Antibody variants against a Roadblock/LAMTOR2 domain-containing protein

The target is a bacterial Roadblock/LAMTOR2 domain-containing protein: MSFRERLKNIVEQVDGAIGALIMGYDGIPIDECILPDVSLDVQLLAVEYATLLKEIKRTVDVLKTGGMEEVSISTGELRVVIRALNEEFFLVLLMVKDGNFGLGRYLLRLNASVFREMLQD

The starting antibody Fv, with its heavy chain (HC) and light chain (LC) each numbered sequentially: VH: QLQLQESGPGLVKPSETLTLTCTVSGGPVINKLAYLVWIRQPPGKGLEWIGHIIAKGYTNYNPSLKSRVTVSVDTSKNQFSLKLNSVAATDTALYYCARIRRMPSKAHFVIWGQGTLVTVSS VL: QSALTQPASVSGSPGQSITISCTGTSSNLGDYNDVSWYQQHPGKAPELMIYKNSKRPSGVSDRFSGSKSGNTASLTISGLQAEDEADYYCSSILIGGDIVFGGGTKLTVL

Modelled complex:
């Protein structure tokens, strides 16, 4: 099963999900699944989230409370769940504000080990 | 062992398009965790990144060349290519293809081709 | 105009240690940018000597070491040998994937 197929399965299971990505802290996506009617600048999103998460990761490391595992972001229109996979890559799940946030978090956590394994080559 | 070899014309006239091809042997050209990269070196000068492509078609180009450059992949021939439009004398250089890995916790390694000299002259 | 600044040349005698600097900005050689170093002998393709600021690929002598502090990366070569005479380039990958090189440093072994 490919990266895209696994991302698609997550998006299909989460009510209100509009897209999912796997990407690196280098600001480059590995793969994505975005619903057809959604207009997103994926390259801009990738750069902006990579920059933000590197700062969060650095802050967490300074506090010595363990590695960064999860970040969520609520905006006026969207809710975003981000789960770290390893030192270089992470998952992003995007949903509408009223999306099933709890299931989204759970599915990212449940699938993290498989994505880590696929990244090992 | 993975190897890269550049091919293309050694001489190109000004205002024409330069097309170079990098043939990959010893493994597949497509790898989602690798950059397929073009770099050049003008005679007696330093290395200049031209651009690259990742297997899903994500491309990055040097801002100074972006309007003239295209990088592409042909999986059926196990190759990736550089197209540089409207060449001038300043595009005379040794052109390298390279492959750079994105592996997060393993040894990062770079594989370079041998380089091919392209002269832009009337 | 190179995005990263290196000295044009450095020299040392056999057995000495030398350091080559590579200076950028917070956007291209900062906390979030990994630096690589390449050695290039005349007529040859560049070879990777250091990646991720300080790591050596298999087969590279432990006489080569790298470090990064602030916006400056350093390549140190200890126990200089005649074969170390070459051009040396630093490189950085920006967030978003752009790649930049230093202008190169010619190392002469006296």
């Amino acid at each position: 099963m490919s990266f895209r197929e696994r991302l698609k399965n997550i998006v299909e299971q989460v009510d209100g999900a509009i897209g999912a990505l796997i990407m690196g802290y280098d600001g480059i996506p590995i793969d994505e699944c975005i619903l057809p009617d959604v207009s997103l600048d994926v390259q801009l999103l990738a750069v902006e989230y990579a920059t933000l998460l590197k700062e969060i990761k650095r802050t967490v490391d300074v506090l010595k409370t363990g590695g960064m595992e999860e970040v969520s972001i609520s905006t006026g229109e969207l809710r975003v769940v981000i789960r770290a996979l390893n030192e270089e890559f992470f998952l992003v799940l995007l949903m509408v504000k009223d999306g099933n946030f709890g299931l989204g978090r759970y599915l990212l956590r449940l699938n993290a080990s498989v994505f880590r394994e696929m990244l090992q080559d | 062992q993975l190897q890269l070899q550049e091919s293309g014309p050694g001489l190109v006239k000004p205002s024409e398009t330069l097309t170079l091809t990098c043939t990959v042997s010893g493994g597949p050209v497509i790898n989602k965790l690798a950059y397929l990269v073009w770099i050049r070196q003008p005679p007696g000068k330093g290395l200049e990144w031209i651009g690259h492509i990742i297997a899903k078609g994500y491309t990055n180009y040097n801002p100074s060349l972006k309007s003239r450059v295209t990088v592409s992949v042909d999986t059926s021939k196990n190759q990736f290519s550089l197209k540089l439009n409207s060449v001038a004398a300043t595009d005379t250089a040794l052109y390298y293809c390279a492959r750079i890995r994105r592996m997060p916790s393993k040894a990062h390694f770079v594989i370079w081709g041998q380089g091919t000299l392209v002269t832009v002259s009337s | 105009q190179s995005a990263l600044t290196q000295p044009a040349s450095v020299s040392g005698s056999p057995g000495q240690s030398i350091t080559i600097s590579c200076t950028g900005t917070s956007s291209n050689l900062g906390d979030y940018n990994d630096v690589s170093w390449y050695q290039q002998h005349p007529g040859k393709a560049p070879e990777l000597m250091i990646y991720k600021n300080s790591k050596r690929p298999s087969g590279v002598s432990d006489r080569f070491s790298g470090s990064k502090s602030g916006n400056t990366a350093s390549l140190t070569i200890s126990g200089l040998q005649a074969e170390d005479e070459a051009d040396y380039y630093c490189s950085s990958i920006l967030i978003g994937g752009d790649i930049v090189f230093g202008g190169g440093t010619k190392l002469t072994v006296l």

All structures and binding changes here are computed predictions, not measurements.

1. LC K52 forms a salt bridge with target E88. Does binding drop with the swap LC K52R? Result: No, predicted binding holds steady, and the starting design remains the current lead. Arginine keeps the bridge, so either positive side chain seems to serve.

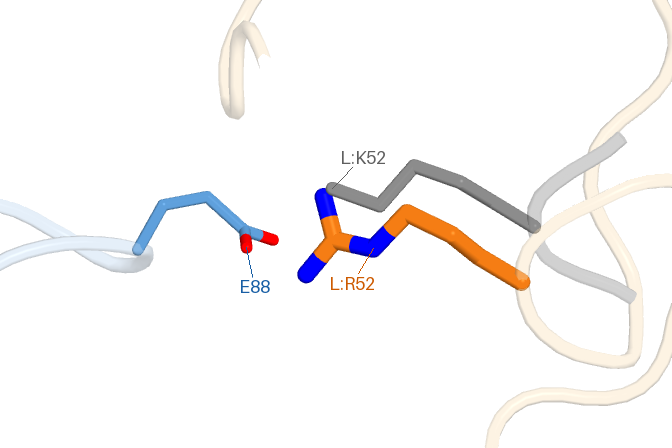
LC K52R beside target E88, with the old side chain gray, the new one orange and target residues blue. These views use one predicted model apiece and draw its polar contacts as dashes; the discussion ignores those that don't recur across predictions.

2. HC Y35 hydrogen-bonds to target D26 and rests against I28. How does HC Y35K alter recognition of the target? Result: Predicted recognition is about the same, and the swap is not kept. Lysine makes no lasting contact, but gains elsewhere, including a salt bridge from HC K56 to target D31, may compensate.

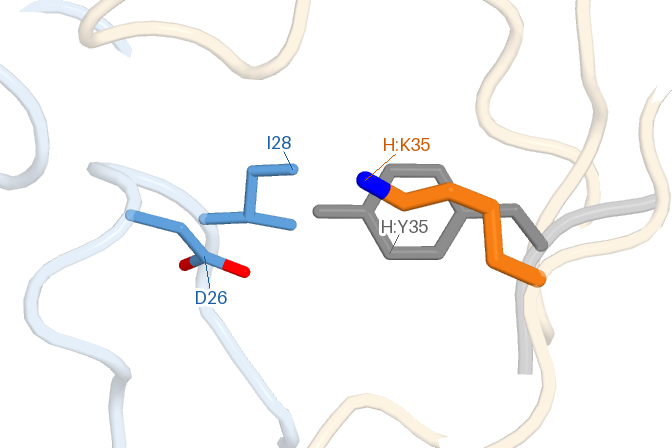
HC Y35K with target D26 and I28.

3. HC R102 forms a salt bridge with target D26, lies against I28 and hydrogen-bonds to its backbone. Is binding impaired by HC R102L? Result: Yes, predicted binding is impaired. The variant cannot be placed reliably on the target, plausibly because leucine offers neither the charge nor the side-chain hydrogen bonds of arginine.

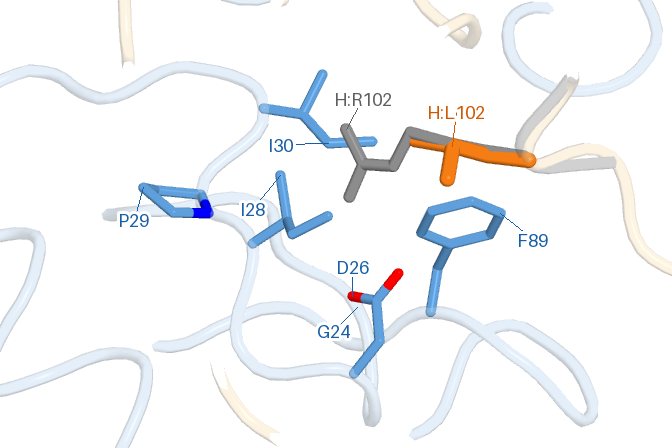
HC R102L with target D26, I28, P29 and F89.

4. LC I95 sits against target V47. Is LC I95Y harmful or helpful? Result: Very harmful, according to the prediction. No dependable binding position emerges, so the new contacts are unknown, but a rigid aromatic ring may fit poorly where the smaller aliphatic side chain sat.

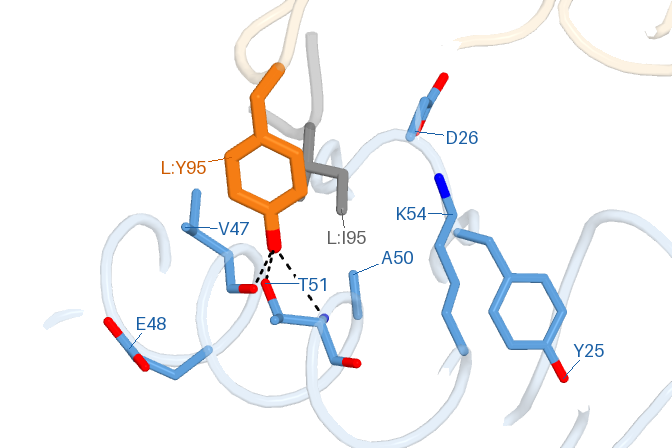
LC I95Y with target V47, A50, T51 and K54.

5. HC M103, in the third heavy-chain binding loop, has no stable contact with the target. Does binding drop with HC M103T? Result: No, predicted binding climbs, and this variant becomes the current lead. Threonine only grazes target E88, but LC D31 now meets target R58, LC Y32 leans on target E55, and LC G97 forms a backbone hydrogen bond with target D26. The benefit may be indirect, with the shorter side chain letting the light chain settle closer.

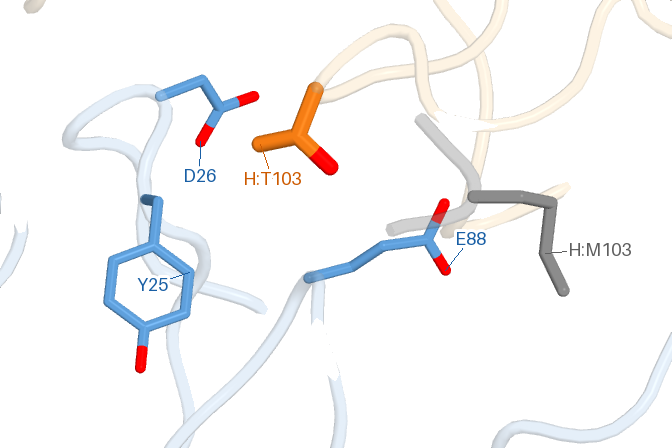
HC M103T with target Y25, D26 and E88, the old binder laid onto the new pose.

6. HC R102 engages target D26, I28 and now F89, while HC S105 has no steady partner. How do HC R102N and HC S105L together alter recognition? Result: Predicted recognition worsens sharply, leaving no trustworthy arrangement of the complex. Short, neutral asparagine cannot replace the salt bridge, a likely cause, though the leucine may share the blame.

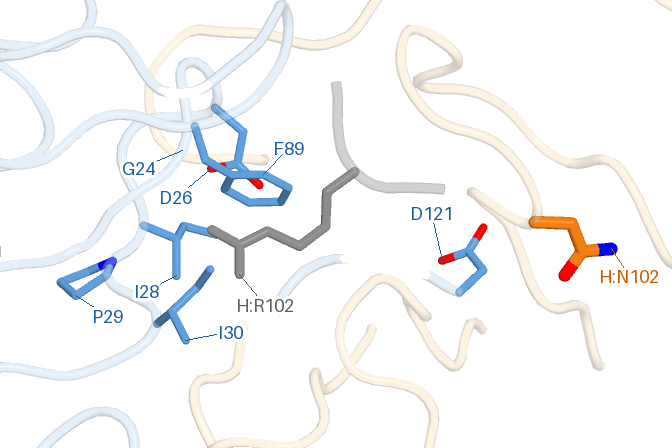
HC R102N with target D26, I28 and F89, the variant laid onto the earlier design's pose.

7. HC R102 pairs with the charge of target D26, while LC G96 hydrogen-bonds to that residue backbone to backbone. Is binding impaired by HC R102K with LC G96K? Result: Yes, predicted binding is severely impaired, and the binder's placement is uncertain. Lysine is positive but lacks arginine's broad hydrogen-bonding head, and replacing glycine may crowd a close backbone approach. This variant cannot separate the two effects.

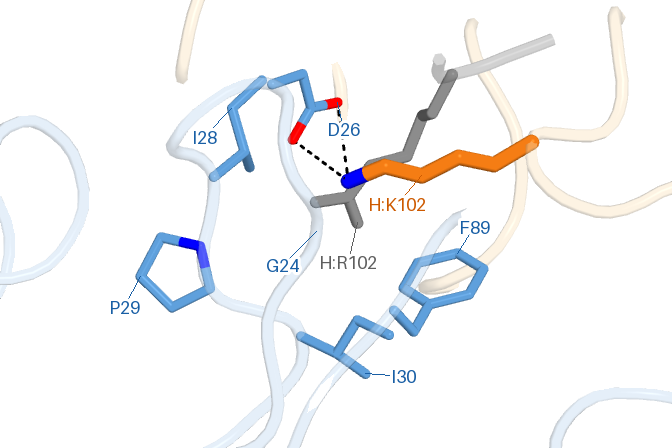
HC R102K with target D26, I28, P29 and F89.

8. HC K56 forms salt bridges with target D31 and E32 but lies near the positive R4, and LC I95 touches target V47 and K54. Is combining HC K56L with LC I95M harmful or helpful? Result: Helpful, the prediction suggests, and both swaps enter the current lead. Leucine lies along target P29, D31 and E32, while methionine meets target D26, V47 and A50. Relief of charge repulsion and more adaptable packing could each contribute.

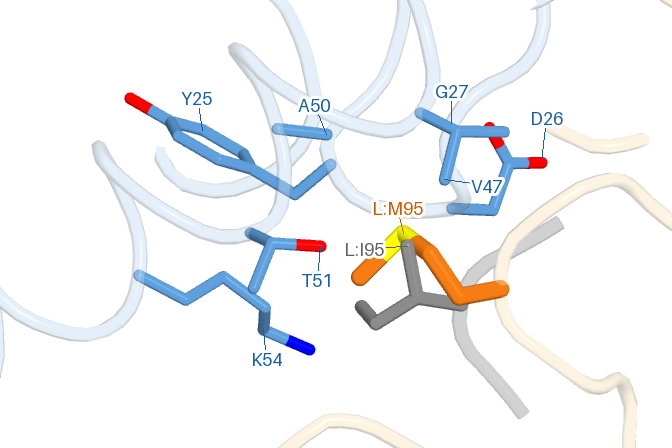
LC I95M with target D26, V47, A50 and K54.

9. HC L33 rests on target I30. Does binding drop with HC L33R? Result: Yes, predicted binding drops. Arginine reaches instead to target L119, the Q120 backbone and D121, where it forms a salt bridge, while HC L56 loses touch with target E32. The new polar bonds apparently do not repay the lost hydrophobic packing.

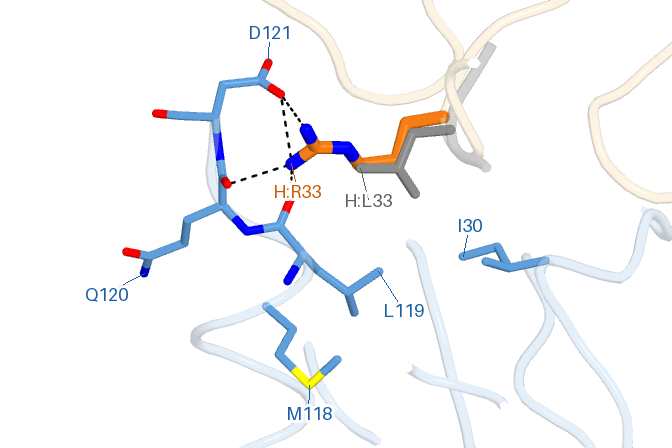
HC L33R with target I30, L119, Q120 and D121.

10. HC Y58 lies against target P29 and Q43 and hydrogen-bonds to E32. How does HC Y58R alter recognition? Result: Modelled recognition worsens. Arginine touches target I28 instead, and HC L56 loses its hold on target P29 and E32. The tyrosine probably supports its neighbour's packing as well as making contacts of its own.

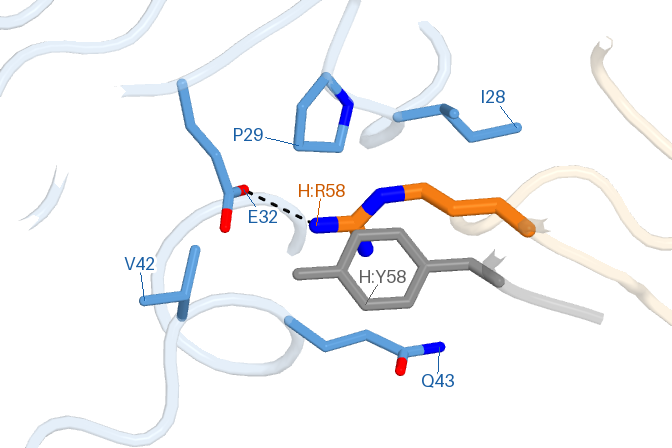
HC Y58R with target I28, P29, E32 and Q43.

11. HC K106 makes no persistent contact with the target. Is binding impaired by HC K106G? Result: Not at all; predicted binding is enhanced, and the swap joins the current lead. Glycine merely brushes target E88, but HC P104 now nestles against target N86 and L119. Glycine's flexibility may let the loop seat better, outweighing a new like-charge approach between LC D34 and target E88.

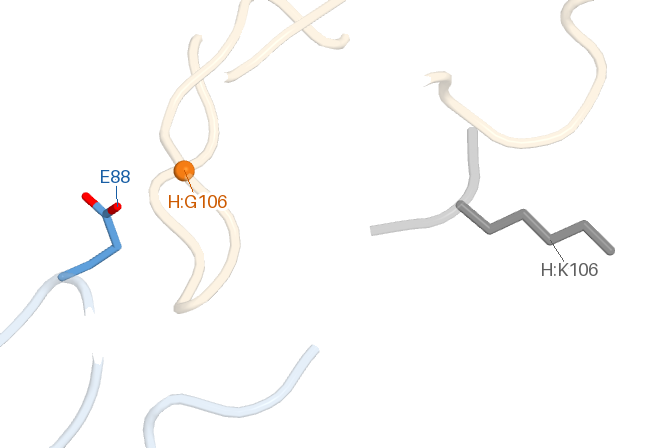
HC K106G with target E88, the old binder laid onto the new pose.

12. HC K32 touches target F3 and forms a salt bridge with D31 near R4, while HC L56 covers target P29 through E32. Is HC K32H with HC L56S harmful or helpful? Result: Markedly harmful to predicted binding. Histidine meets target F3 and I30, serine scarcely reaches P29 and I30, and HC R102 loses its packing on target I28 and its bond to the P29 backbone. Serine may be too small to cover this stretch, though neither swap is tested alone.

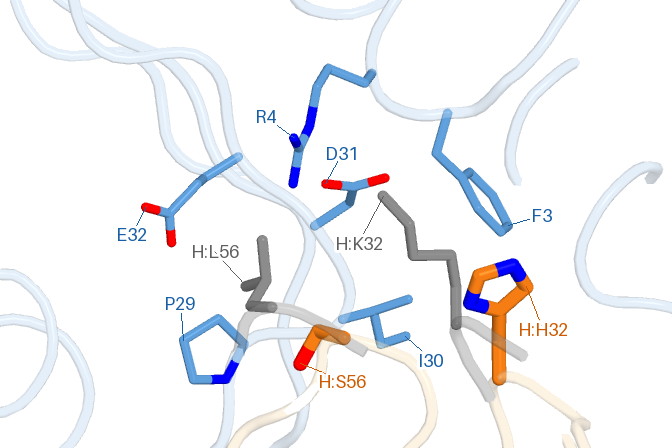
HC K32H and HC L56S with target F3, R4 and P29 through E32.

13. HC R101 forms a salt bridge with target D121, and LC G97 skims target D26 and I28. Does binding drop with HC R101H plus LC G97R? Result: Yes, computed binding drops. Neither new side chain finds a steady partner, and LC M95 parts from target V47. Either the lost bridge or a disturbed light-chain loop could be responsible.

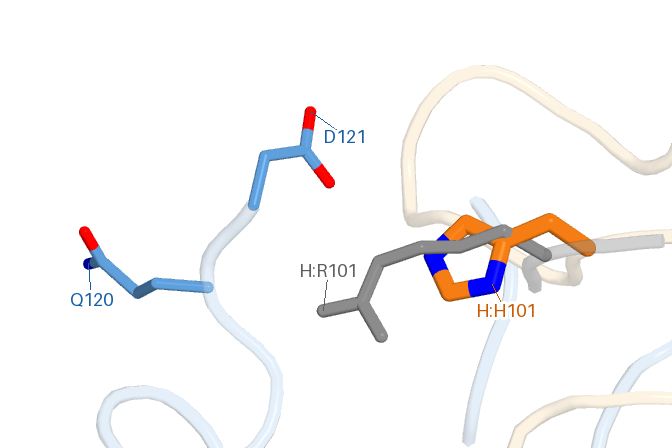
HC R101H with target Q120 and D121.

14. HC K32 contacts target F3 and pairs with D31, but sits near the like-charged R4. How does HC K32V alter recognition? Result: Predicted recognition is essentially unchanged, so the current lead keeps lysine. Valine packs against target F3 and I30, which, along with reduced repulsion, may offset the lost salt bridge.

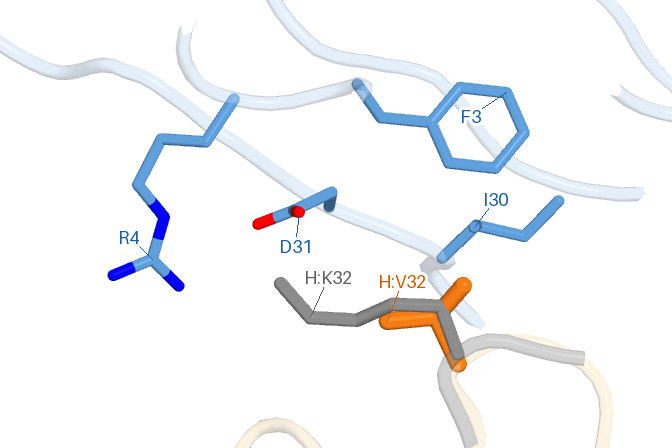
HC K32V with target F3, R4, I30 and D31.

15. HC L56 lies along target P29, I30, D31 and E32. Is binding impaired by HC L56K, which restores the starting residue? Result: Yes, modelled binding is impaired. Lysine forms a salt bridge with target E32, but covers less of the stretch and again approaches R4. This single swap shows that leucine helps the current lead's prediction in its own right, probably by packing broadly without repulsion.

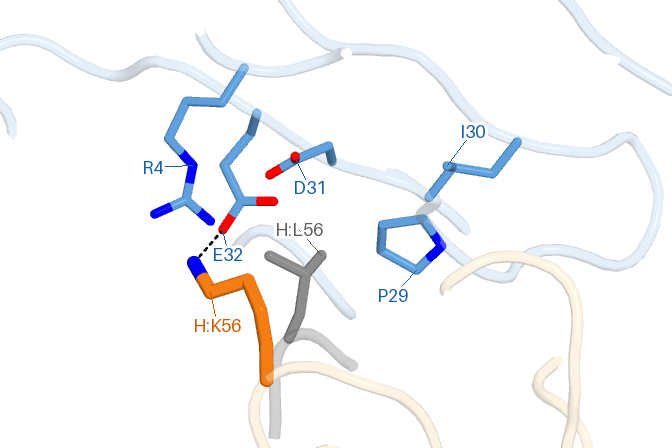
HC L56K with target R4 and P29 through E32.

16. LC M95 fits against target D26, V47, A50 and T51. Is LC M95F harmful or helpful? Result: Strongly harmful, by prediction. Phenylalanine touches target D26, T51 and K54 but misses V47 and A50. Together with the earlier tyrosine, this suggests that the target's helix face suits an aliphatic chain better than a ring.

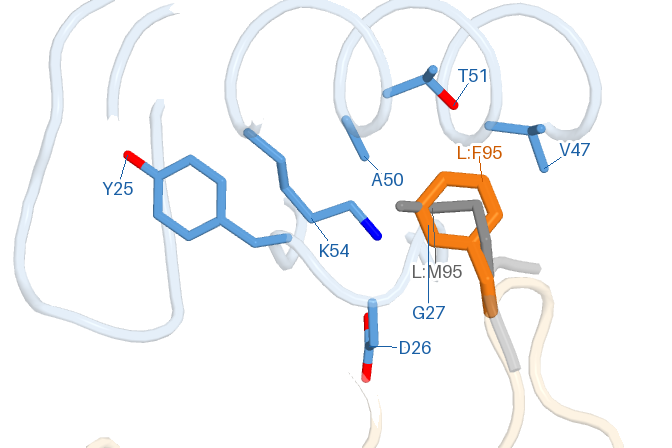
LC M95F with target D26, V47, A50, T51 and K54.

17. HC R102 bridges to target D26, hydrogen-bonds to the I28 and P29 backbone, and presses against I28 and F89. Does binding drop with HC R102I? Result: Yes, predicted binding drops. Isoleucine hardly reaches target D26, and HC P104 loses contact with target N86. As with leucine, a hydrophobic side chain seems unable to replace arginine's reach and polar bonds.

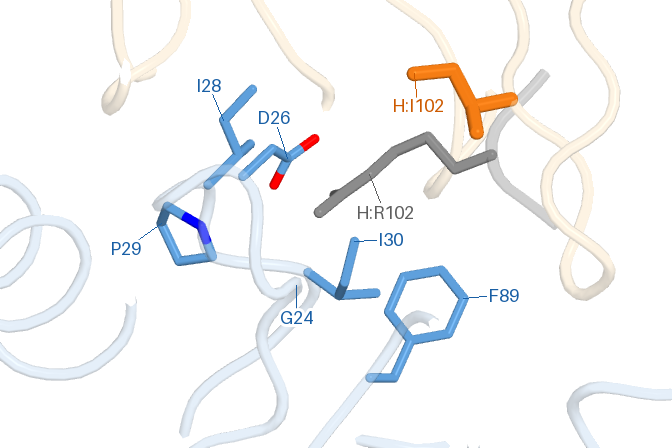
HC R102I with target D26, I28, P29 and F89.

The best design overall carries HC K56L, HC M103T, HC K106G and LC I95M, and is predicted to bind far better than the start: VH: QLQLQESGPGLVKPSETLTLTCTVSGGPVINKLAYLVWIRQPPGKGLEWIGHIIALGYTNYNPSLKSRVTVSVDTSKNQFSLKLNSVAATDTALYYCARIRRTPSGAHFVIWGQGTLVTVSS VL: QSALTQPASVSGSPGQSITISCTGTSSNLGDYNDVSWYQQHPGKAPELMIYKNSKRPSGVSDRFSGSKSGNTASLTISGLQAEDEADYYCSSILMGGDIVFGGGTKLTVL

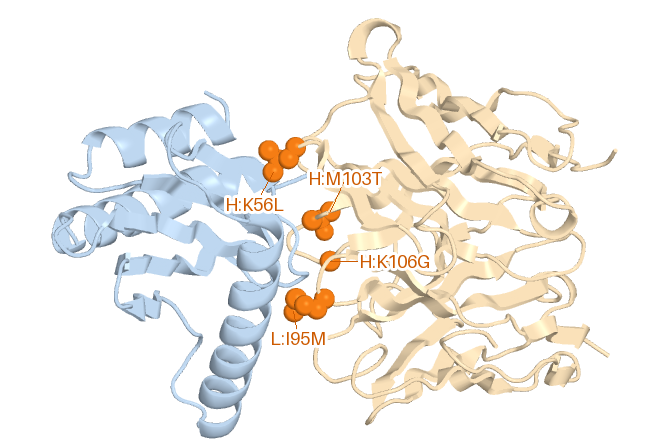
The whole final complex, with the target pale blue, the binder pale orange and side chains that differ from the start as orange spheres.

What does this target want from a binder? The predictions favor a close grip on the target stretch from D26 to E32. Arginine at HC 102 appears central, pairing with target D26 and bonding to the nearby backbone, while leucine at HC 56, tyrosine at HC 58 and leucine at HC 33 supply the packing. On the target helix around V47 and A50, they favor an aliphatic residue at LC 95, such as methionine or isoleucine. Threonine at HC 103 and glycine at HC 106 seem to help mainly by letting other residues settle. HC R101 and LC G96 are sensible to retain, though they are changed only in paired swaps. There is more latitude at HC 32, HC 35 and LC 52, which tolerate valine, lysine and arginine respectively.

The predictions disfavor replacing HC R102, placing an aromatic ring at LC 95, and trading the packing at HC 33, 56 or 58 for a positive charge, even where that charge gains a salt bridge.